Interviewer: The target is an N-acetyltransferase from Actinomycetes, possibly a single domain of it: MCADPAGADLSVVGEVEALPVEIEPADFVPADFVPADFVVPGPPTFVFGGVTMRLAPLGPAHCESDLAAWTTSIEHIRSTPGFPWHGWPPADGTFTVAENLADMRMHAEHFFTRVGFTWTVLVDGEDASWRVVGCVYVYPDADPEYDAYVRTWVTGEYGALDVQLREAVVDWLAREWPFRAGRYDSSD

The starting binder is a nanobody, numbered sequentially along its chain: QVKLEESGGGLVQAGRSLRLSCAASEHTFSRLTLGWFRQAPGKERESVAVIYPHSDSPSYADSVKGRFTISRDNAKKTLYLQMNSLKPEDTAVYYCAASLSSRIDWLSWGQGTQVTVSS

Modelled complex:
């Protein structure tokens, strides 16, 4: 379905990357989202009442599990603060594997070029496998008074952990990231 | 930051057509999710149409399906909204918007262009 045994098909992505003048680090667009010398911290792991959630940079390897996660939780995600918008998740449209893979590649490129950072939320499955149960987005805010905004979602299965995940991510960002003012999704 | 500027608004008779344009700054235009929004007086801003960088299937509000067409020209870094069979209820300020991904909130907004449809 999605092409990836261990990311080997990224050679095709590499050929596509030979074209991207739009996202070329050599273009030297200063005033980046994070300071040039900032080292992105290692991805965290959170434990909530016996559930261990591991964050990893979102990429093509997660495509099939990511697609399964959000397509089975559309109503839950659309009721999560900061969602829904007409961009995603689609309420009534079809979404192909190819479209989801393109999203995965785009978010991985954003991470690599430091335009914005997306982590997939993983839980361990059977036989040392893993599956996607959520996502964390840390991107520039449209309002110049804020350095970043953050959005998180989980699948309906893990809906009881929505707030705990968001709060843990906010705390992690406050402690380890260079933002002075962040716009976090908050519930009233 | 992506800078966006709308043009093409104006006064138009019901049943006629109008084409809006949104010029974008030199950035990664071809990778952006782009959209048109509108706000009528006394109403909340609503989504009109969204176009994705990796899909040929734009999303439209029900009220404009079959009448409006969103399109993009990556070479000109311009987003368009073709509005056919205009009705008085289409009267609004129209805004273009850009996001870095279909999963990310709208990062940049234009200043808006007024469309007024007379009966």
């Amino acid at each position: 379905m999605c092409a990836d045994p261990a990311g080997a098909d990224l050679s095709v992505v590499g050929e596509v990357e030979a074209l991207p003048v739009e996202i070329e680090p050599a273009d030297f667009v200063p005033a980046d989202f994070v300071p040039a010398d900032f080292v992105v911290p290692g991805p965290p792991t959170f434990v909530f009442g016996g559930v261990t959630m591991r964050l990893a940079p979102l990429g093509p390897a997660h495509c099939e599990s990511d697609l399964a996660a959000w397509t089975t939780s559309i109503e839950h995600i659309r009721s999560t603060p900061g969602f829904p918008w007409h961009g995603w998740p689609p309420a009534d449209g079809t979404f192909t594997v190819a479209e989801n893979l393109a999203d995965m590649r785009m978010h991985a490129e954003h991470f690599f070029t430091r335009v914005g950072f997306t982590w997939t939320v993983l839980v361990d499955g059977e036989d040392a496998s893993w599956r996607v149960v959520g996502c964390v987005y840390v991107y520039p805010d449209a309002d110049p008074e804020y350095d970043a905004y953050v959005r998180t979602w989980v699948t309906g299965e893990y809906g009881a952990l929505d707030v705990q995940l968001r709060e843990a991510v906010v705390d992690w960002l406050a402690r380890e990231w260079p933002f002075r003012a962040g716009r976090y999704d908050s519930s009233d | 930051q992506v800078k966006l500027e709308e043009s093409g608004g104006g006064l138009v008779q019901a049943g006629r057509s109008l084409r809006l344009s949104c010029a974008a700054s030199e950035h990664t235009f071809s990778r952006l999710t782009l959209g048109w929004f509108r706000q009528a007086p006394g109403k909340e801003r609503e989504s009109v149409a969204v176009i994705y960088p990796h899909s040929d299937s734009p999303s439209y509000a029900d009220s404009v399906k079959g009448r409006f067409t969103i399109s993009r020209d990556n070479a000109k870094k311009t987003l368009y909204l073709q509005m056919n069979s205009l009705k008085p209820e289409d009267t609004a300020v129209y805004y273009c918007a850009a996001s870095l991904s279909s999963r990310i909130d709208w990062l940049s907004w234009g200043q808006g262009t007024q469309v007024t449809v007379s009966s």

Where does it sit?

Designer: Against target helices carrying D66, E99, D103 and H107, strands carrying Y137, Y139 and Y149, and loops around F28, W88 and A142. The nanobody's CDR2 lies by the target's G87 and E99, while CDR3 reaches both the acidic residues and the tyrosines. Structures and outcomes alike are computed, so each verdict reflects a predicted interface and not an assay.

Interviewer: What does Y52→F do in the binder's CDR2?

Designer: The ranking is about unchanged, and the starting design remains the current lead. Y52 hydrogen-bonds to the target backbone at H86 and G87, whereas phenylalanine, lacking the hydroxyl, only grazes H86. The binder's H54 also loses its bonds to the target's E99 and D103. The contacts don't explain why these losses cost so little.

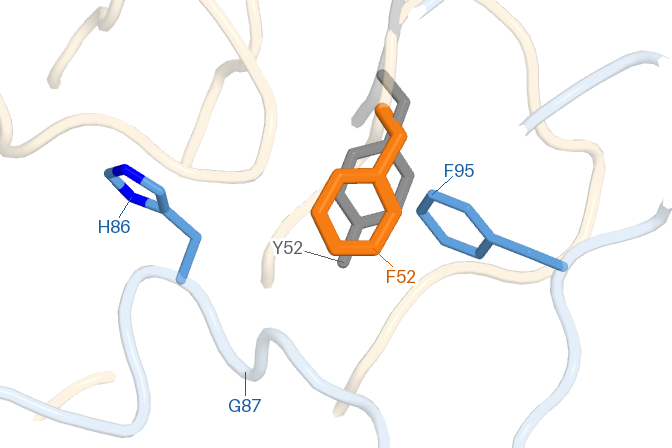
Y52→F beside target H86, G87 and F95, with the old side chain gray, the new one orange and target residues blue. Dashes in these pictures mark polar contacts in a single prediction; the text goes by what most predictions agree on, which may be fewer bonds.

Interviewer: And S55→D, in the same loop?

Designer: That mutant ranks lower. Serine hydrogen-bonds to the target's E99, and aspartate puts a negative charge beside that carboxylate, so repulsion is the likely cause. The binder's S57 picks up a bond to E99, but its H54 lets go of both E99 and D103.

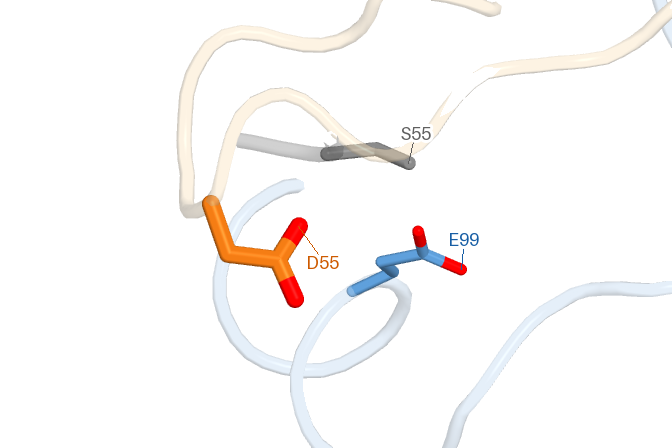
S55→D beside target E99.

Interviewer: What about S30→Y in CDR1?

Designer: The predicted effect is neutral. Serine has no stable contact with the target, and even the much larger tyrosine only brushes the target's F28. The position seems too peripheral for the ring to help, so the swap isn't kept.

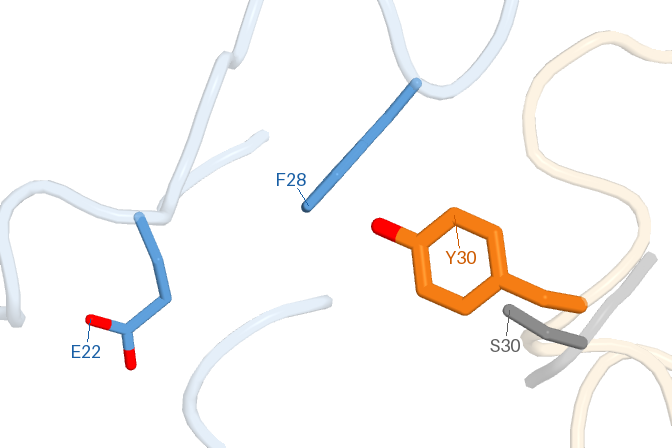
S30→Y with target E22 and F28.

Interviewer: How does S101→A fare in CDR3?

Designer: It ranks higher and becomes the current lead. Serine hydrogen-bonds to the target's H107; alanine gives that up and sits lightly against M106, H107 and H110. Elsewhere, the binder's V50 gains packing on the target's G87 and its Y52 on F95, while its L107 leaves P140. A partly buried hydroxyl has to repay the cost of shedding water, and perhaps this one doesn't. A methyl may also let neighboring loops settle better.

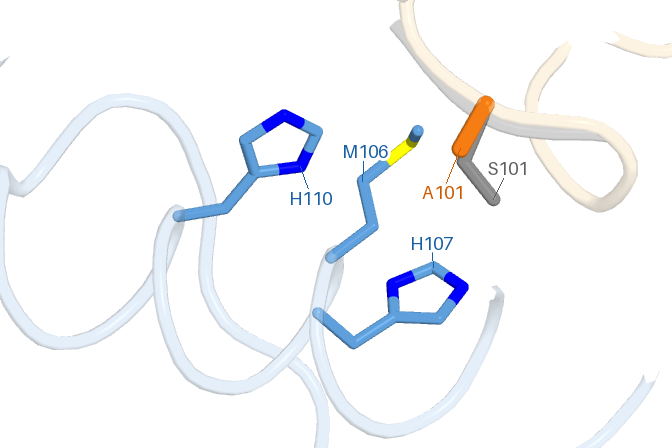
S101→A facing target M106, H107 and H110.

Interviewer: With A101 in place, what comes of R103→K in CDR3?

Designer: The predicted effect is negative. The binder's arginine forms salt bridges with the target's D66 and D103, hydrogen-bonds to N100 and Y137, and lies against W88 and Y137. Lysine keeps that packing and the D103 bridge, but loses D66 and the hydrogen bonds. Charge alone appears insufficient: arginine's broad guanidinium group can serve more partners at once than lysine's amine.

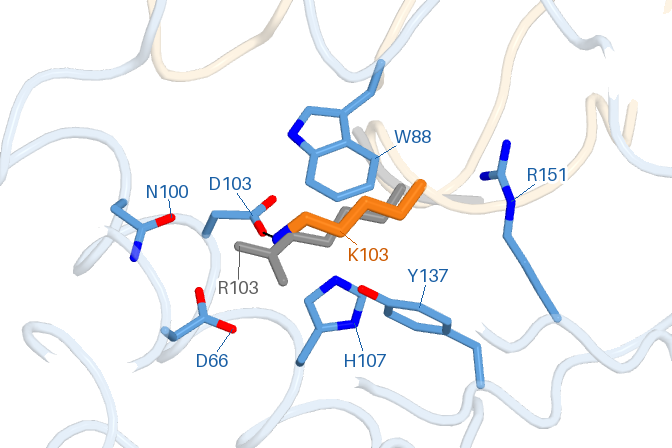
R103→K among target D66, W88, N100, D103 and Y137.

Interviewer: And its neighbor, with I104→F?

Designer: This ranks below the current lead. Isoleucine nestles among the target's H107, Y137, Y139 and Y149. Phenylalanine retains only Y139 from that group, and a new backbone bond to the target's H86 doesn't compensate. I infer that a compact, branched side chain fits this aromatic hollow better than a wide, flat ring.

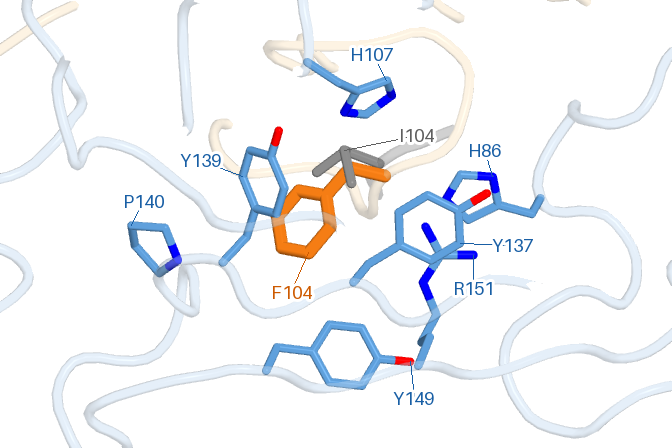
I104→F with target H86, H107, Y137, Y139 and Y149.

Interviewer: Back in CDR1, what does R31→K give?

Designer: A lower rank. In the current lead, arginine forms a salt bridge with the target's E109, and lysine forms it too. The binder's H27 gains contact with the target's D27, while its V50 slips off G87. With the bridge intact, the contacts offer no clear reason for the drop.

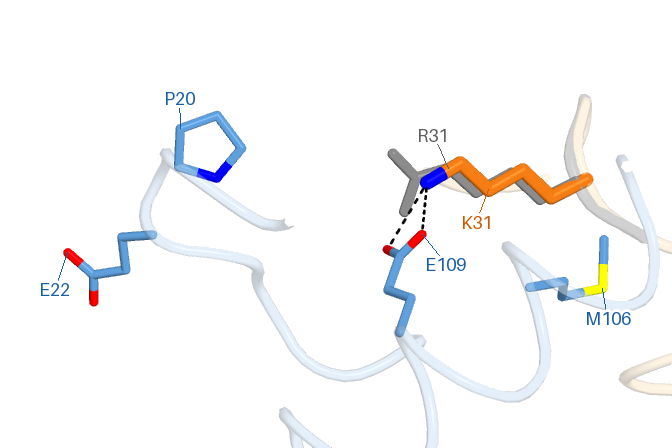
R31→K near target M106 and E109.

Interviewer: How about L100→Y in CDR3?

Designer: Here the predicted effect is negative. Leucine rests on the target's F28, V29 and Y139. Tyrosine keeps Y139 but trades the others for V115, P140 and a backbone bond to H110. The whole pose shifts, and the binder's V2 and E26 lose contacts along the target's A26 to F28 stretch. The larger ring probably can't be accommodated without moving the nanobody.

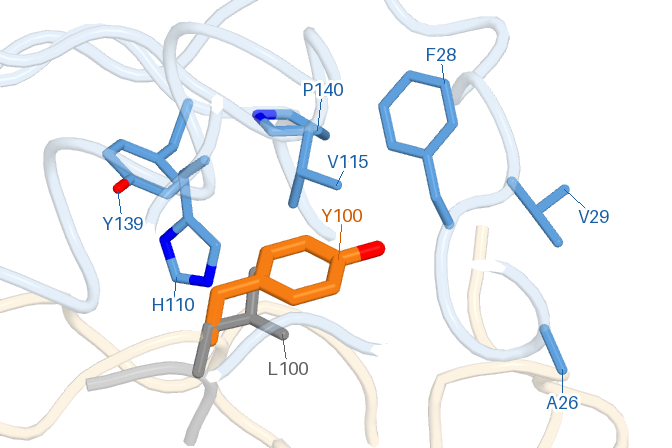
L100→Y with target F28, V29, H110, V115, Y139 and P140.

Interviewer: What happens with D105→P, further along CDR3?

Designer: It ranks level with the current lead and isn't carried forward. Aspartate touches the target's P84 and Y149, and its backbone hydrogen-bonds to Y149. Proline loses that bond but packs against H86 and Y149, while the binder's S102 gains contact with the target's W88. The changes may simply offset each other, and the negative charge looks dispensable.

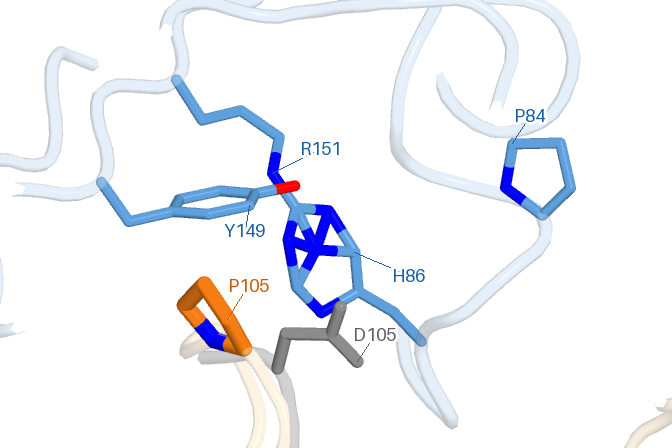
D105→P beside target P84, H86 and Y149.

Interviewer: And R103→H?

Designer: That ranks far lower. The model can no longer place the binder with confidence, so there are no reliable new contacts to describe. Histidine is shorter than arginine and mostly uncharged, so it presumably can't reproduce the links to the target's D66, N100, D103 and Y137. Together with the lysine mutant, this suggests that the position anchors the pose.

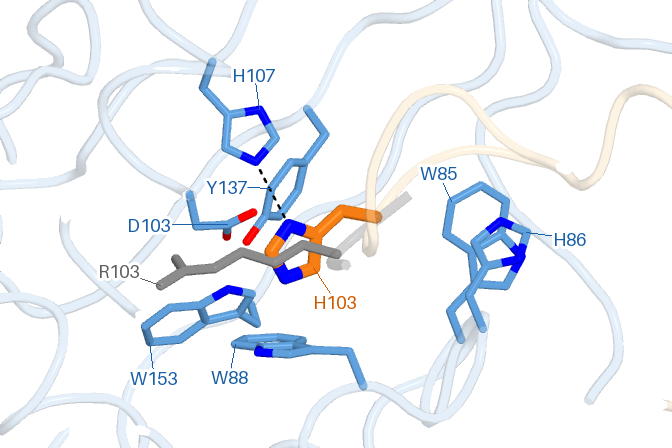
R103→H with target W88, D103, H107, Y137 and W153.

Interviewer: What does S55→H do in CDR2?

Designer: The predicted effect is positive, and this mutant, still carrying A101, is now the current lead. Serine contacts only the target's E99. Histidine packs against F95 and E99 and hydrogen-bonds to the E99 backbone and to D103. The binder's S57 adds a backbone bond to E99, although its R103 loses the salt bridge to the target's D103 and its D56 ends up near E99's like charge. Imidazole plausibly suits this spot because it offers a small ring and hydrogen bonding without aspartate's negative charge.

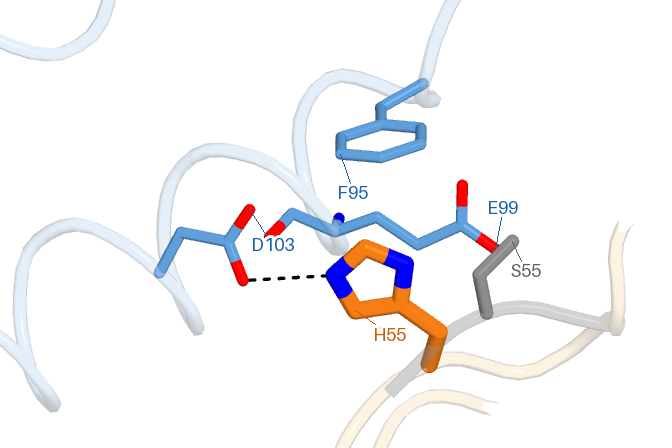
S55→H with target F95, E99 and D103.

Interviewer: From there, what about H55→W?

Designer: The rank falls a long way, so histidine stays. Tryptophan keeps the bond to the target's D103 and extends its packing to W88 and D103, but loses the bond to the E99 backbone. The binder's Y52 comes off the target's F95, and its P53 off M106. The bulky indole may crowd the rest of CDR2 out of position, which new contacts elsewhere don't make up for.

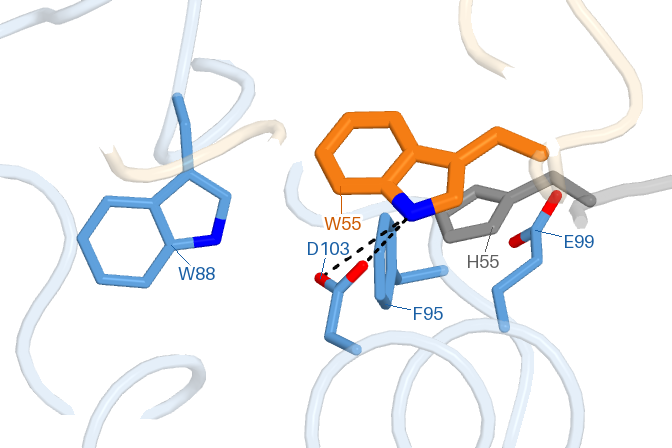
H55→W with target W88, F95, E99 and D103.

Interviewer: How does E26→F compare, in CDR1?

Designer: There is essentially no change in rank, and the swap is left out. Glutamate lies along the target's A26, D27 and F28 and hydrogen-bonds to the backbone there, but it also sits near D27's negative charge. Phenylalanine just packs on D27 and F28. Relief from repulsion may balance the lost bonds.

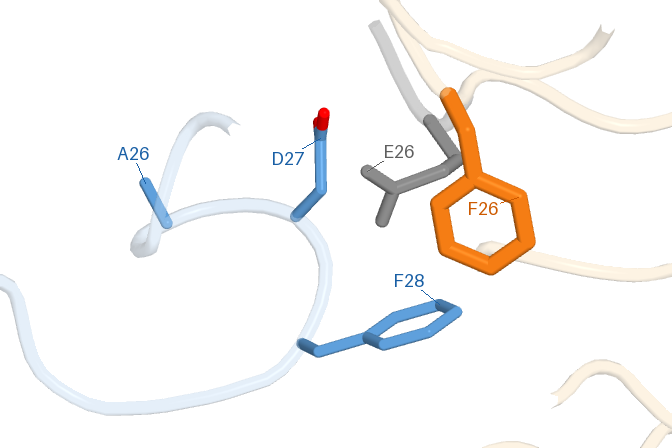
E26→F along target A26, D27 and F28.

Interviewer: What is the result of Y52→H in CDR2?

Designer: It ranks lower. In the current lead, tyrosine hydrogen-bonds to the backbone of the target's G87 and packs against F95. Histidine makes no lasting contact with the target. It can form hydrogen bonds, but is probably too short to span this gap.

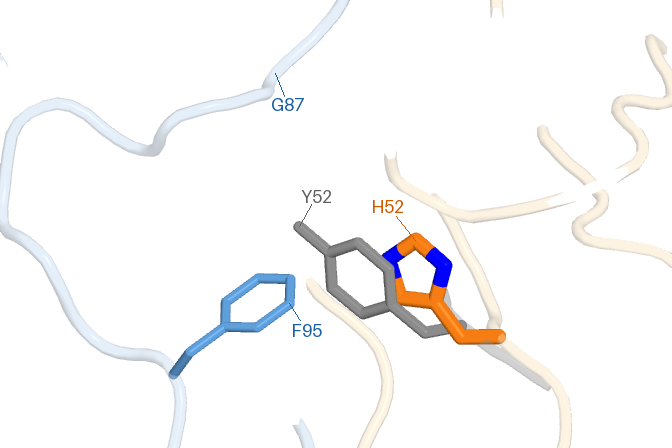
Y52→H near target G87 and F95.

Interviewer: And L107→S, toward the end of CDR3?

Designer: The predicted effect is strongly negative. Leucine sits against the target's F28 and A142, while serine hardly reaches A142 and leaves F28 altogether. In CDR1, the binder's E26 and T28 also lose packing on the target's D27 and E24. A small polar side chain likely leaves this hydrophobic patch uncovered and loosens that side of the interface.

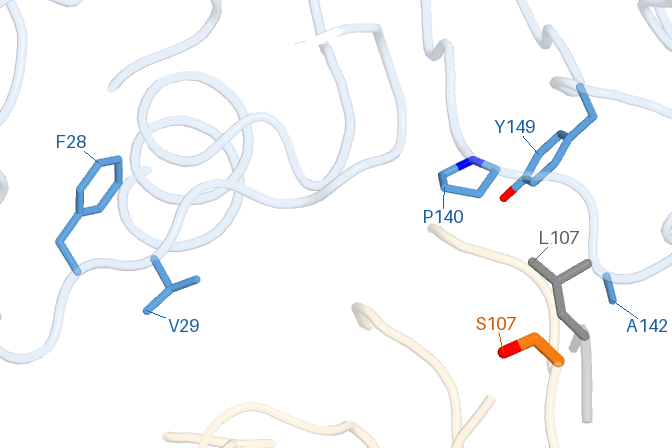
L107→S with target F28, V29, P140 and A142.

Interviewer: What about the adjacent swap, S108→T?

Designer: That mutant ranks lower. Neither serine nor threonine holds a steady contact with the target, and the only other change is that the binder's D56 no longer sits close to the target's E99. The contacts don't account for the result.

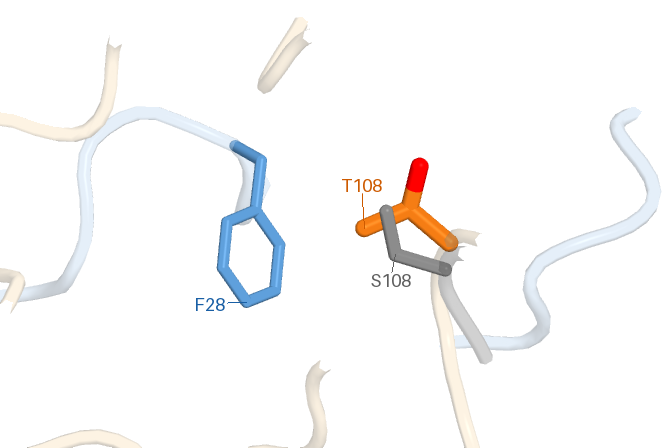
S108→T with target F28.

Interviewer: How does Y52→F fare now that the binder carries S101→A/S55→H?

Designer: It ranks far lower. Phenylalanine loses both the bond to the target's G87 and the packing on F95. The binder's S57 also loses its backbone bond to the target's E99, and framework residue K65 its salt bridge with the target's D92. The same swap is neutral in the starting design, so the hydroxyl's value seems to depend on how the surrounding loop is seated.

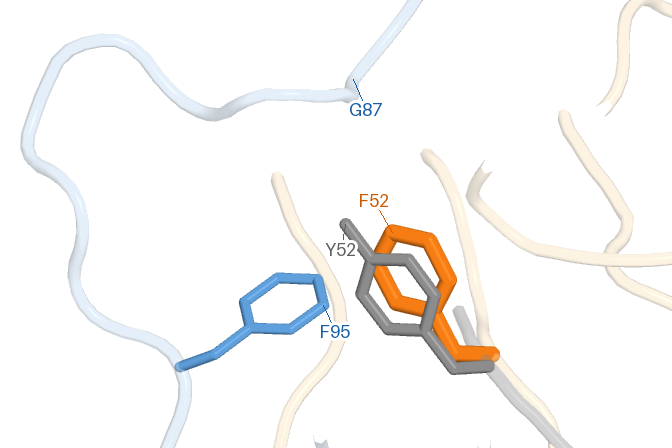
Y52→F in the S101→A/S55→H background, near target G87 and F95.

Interviewer: Which design comes out best overall?

Designer: The one with S101→A/S55→H. It ranks far higher than the start, and its interface is predicted with confidence: QVKLEESGGGLVQAGRSLRLSCAASEHTFSRLTLGWFRQAPGKERESVAVIYPHHDSPSYADSVKGRFTISRDNAKKTLYLQMNSLKPEDTAVYYCAASLASRIDWLSWGQGTQVTVSS

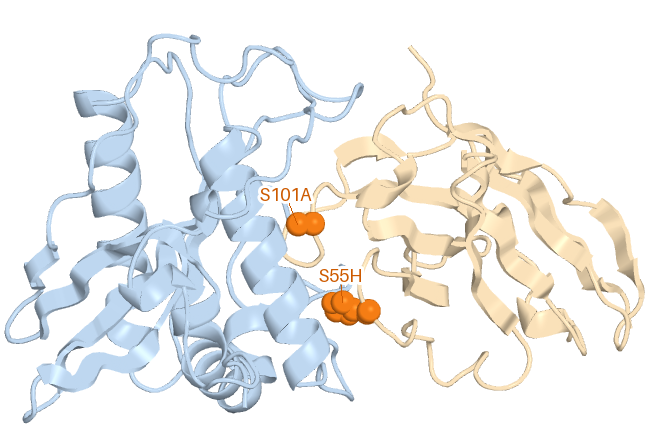
The final complex, with the target pale blue, the binder pale orange and the side chains that differ from the start as orange spheres.

Interviewer: So what does this target want from a binder?

Designer: The predictions favor arginine at binder position 103, reaching the target's D66, N100 and Y137. Around it they favor aliphatic side chains: L100 and L107 covering the target's F28 region, I104 among its tyrosines, and a small alanine at 101. In CDR2 they favor histidine at 55, facing the target's F95, E99 and D103, together with tyrosine at 52 to reach G87. Arginine is preferred to lysine at 31, while positions 26, 30 and 105 tolerate the swaps tried.

They disfavor aspartate or tryptophan at 55, larger aromatic rings at 100 and 104, serine at 107, threonine at 108, and shorter substitutes for R103 or, once CDR2 carries H55, for Y52.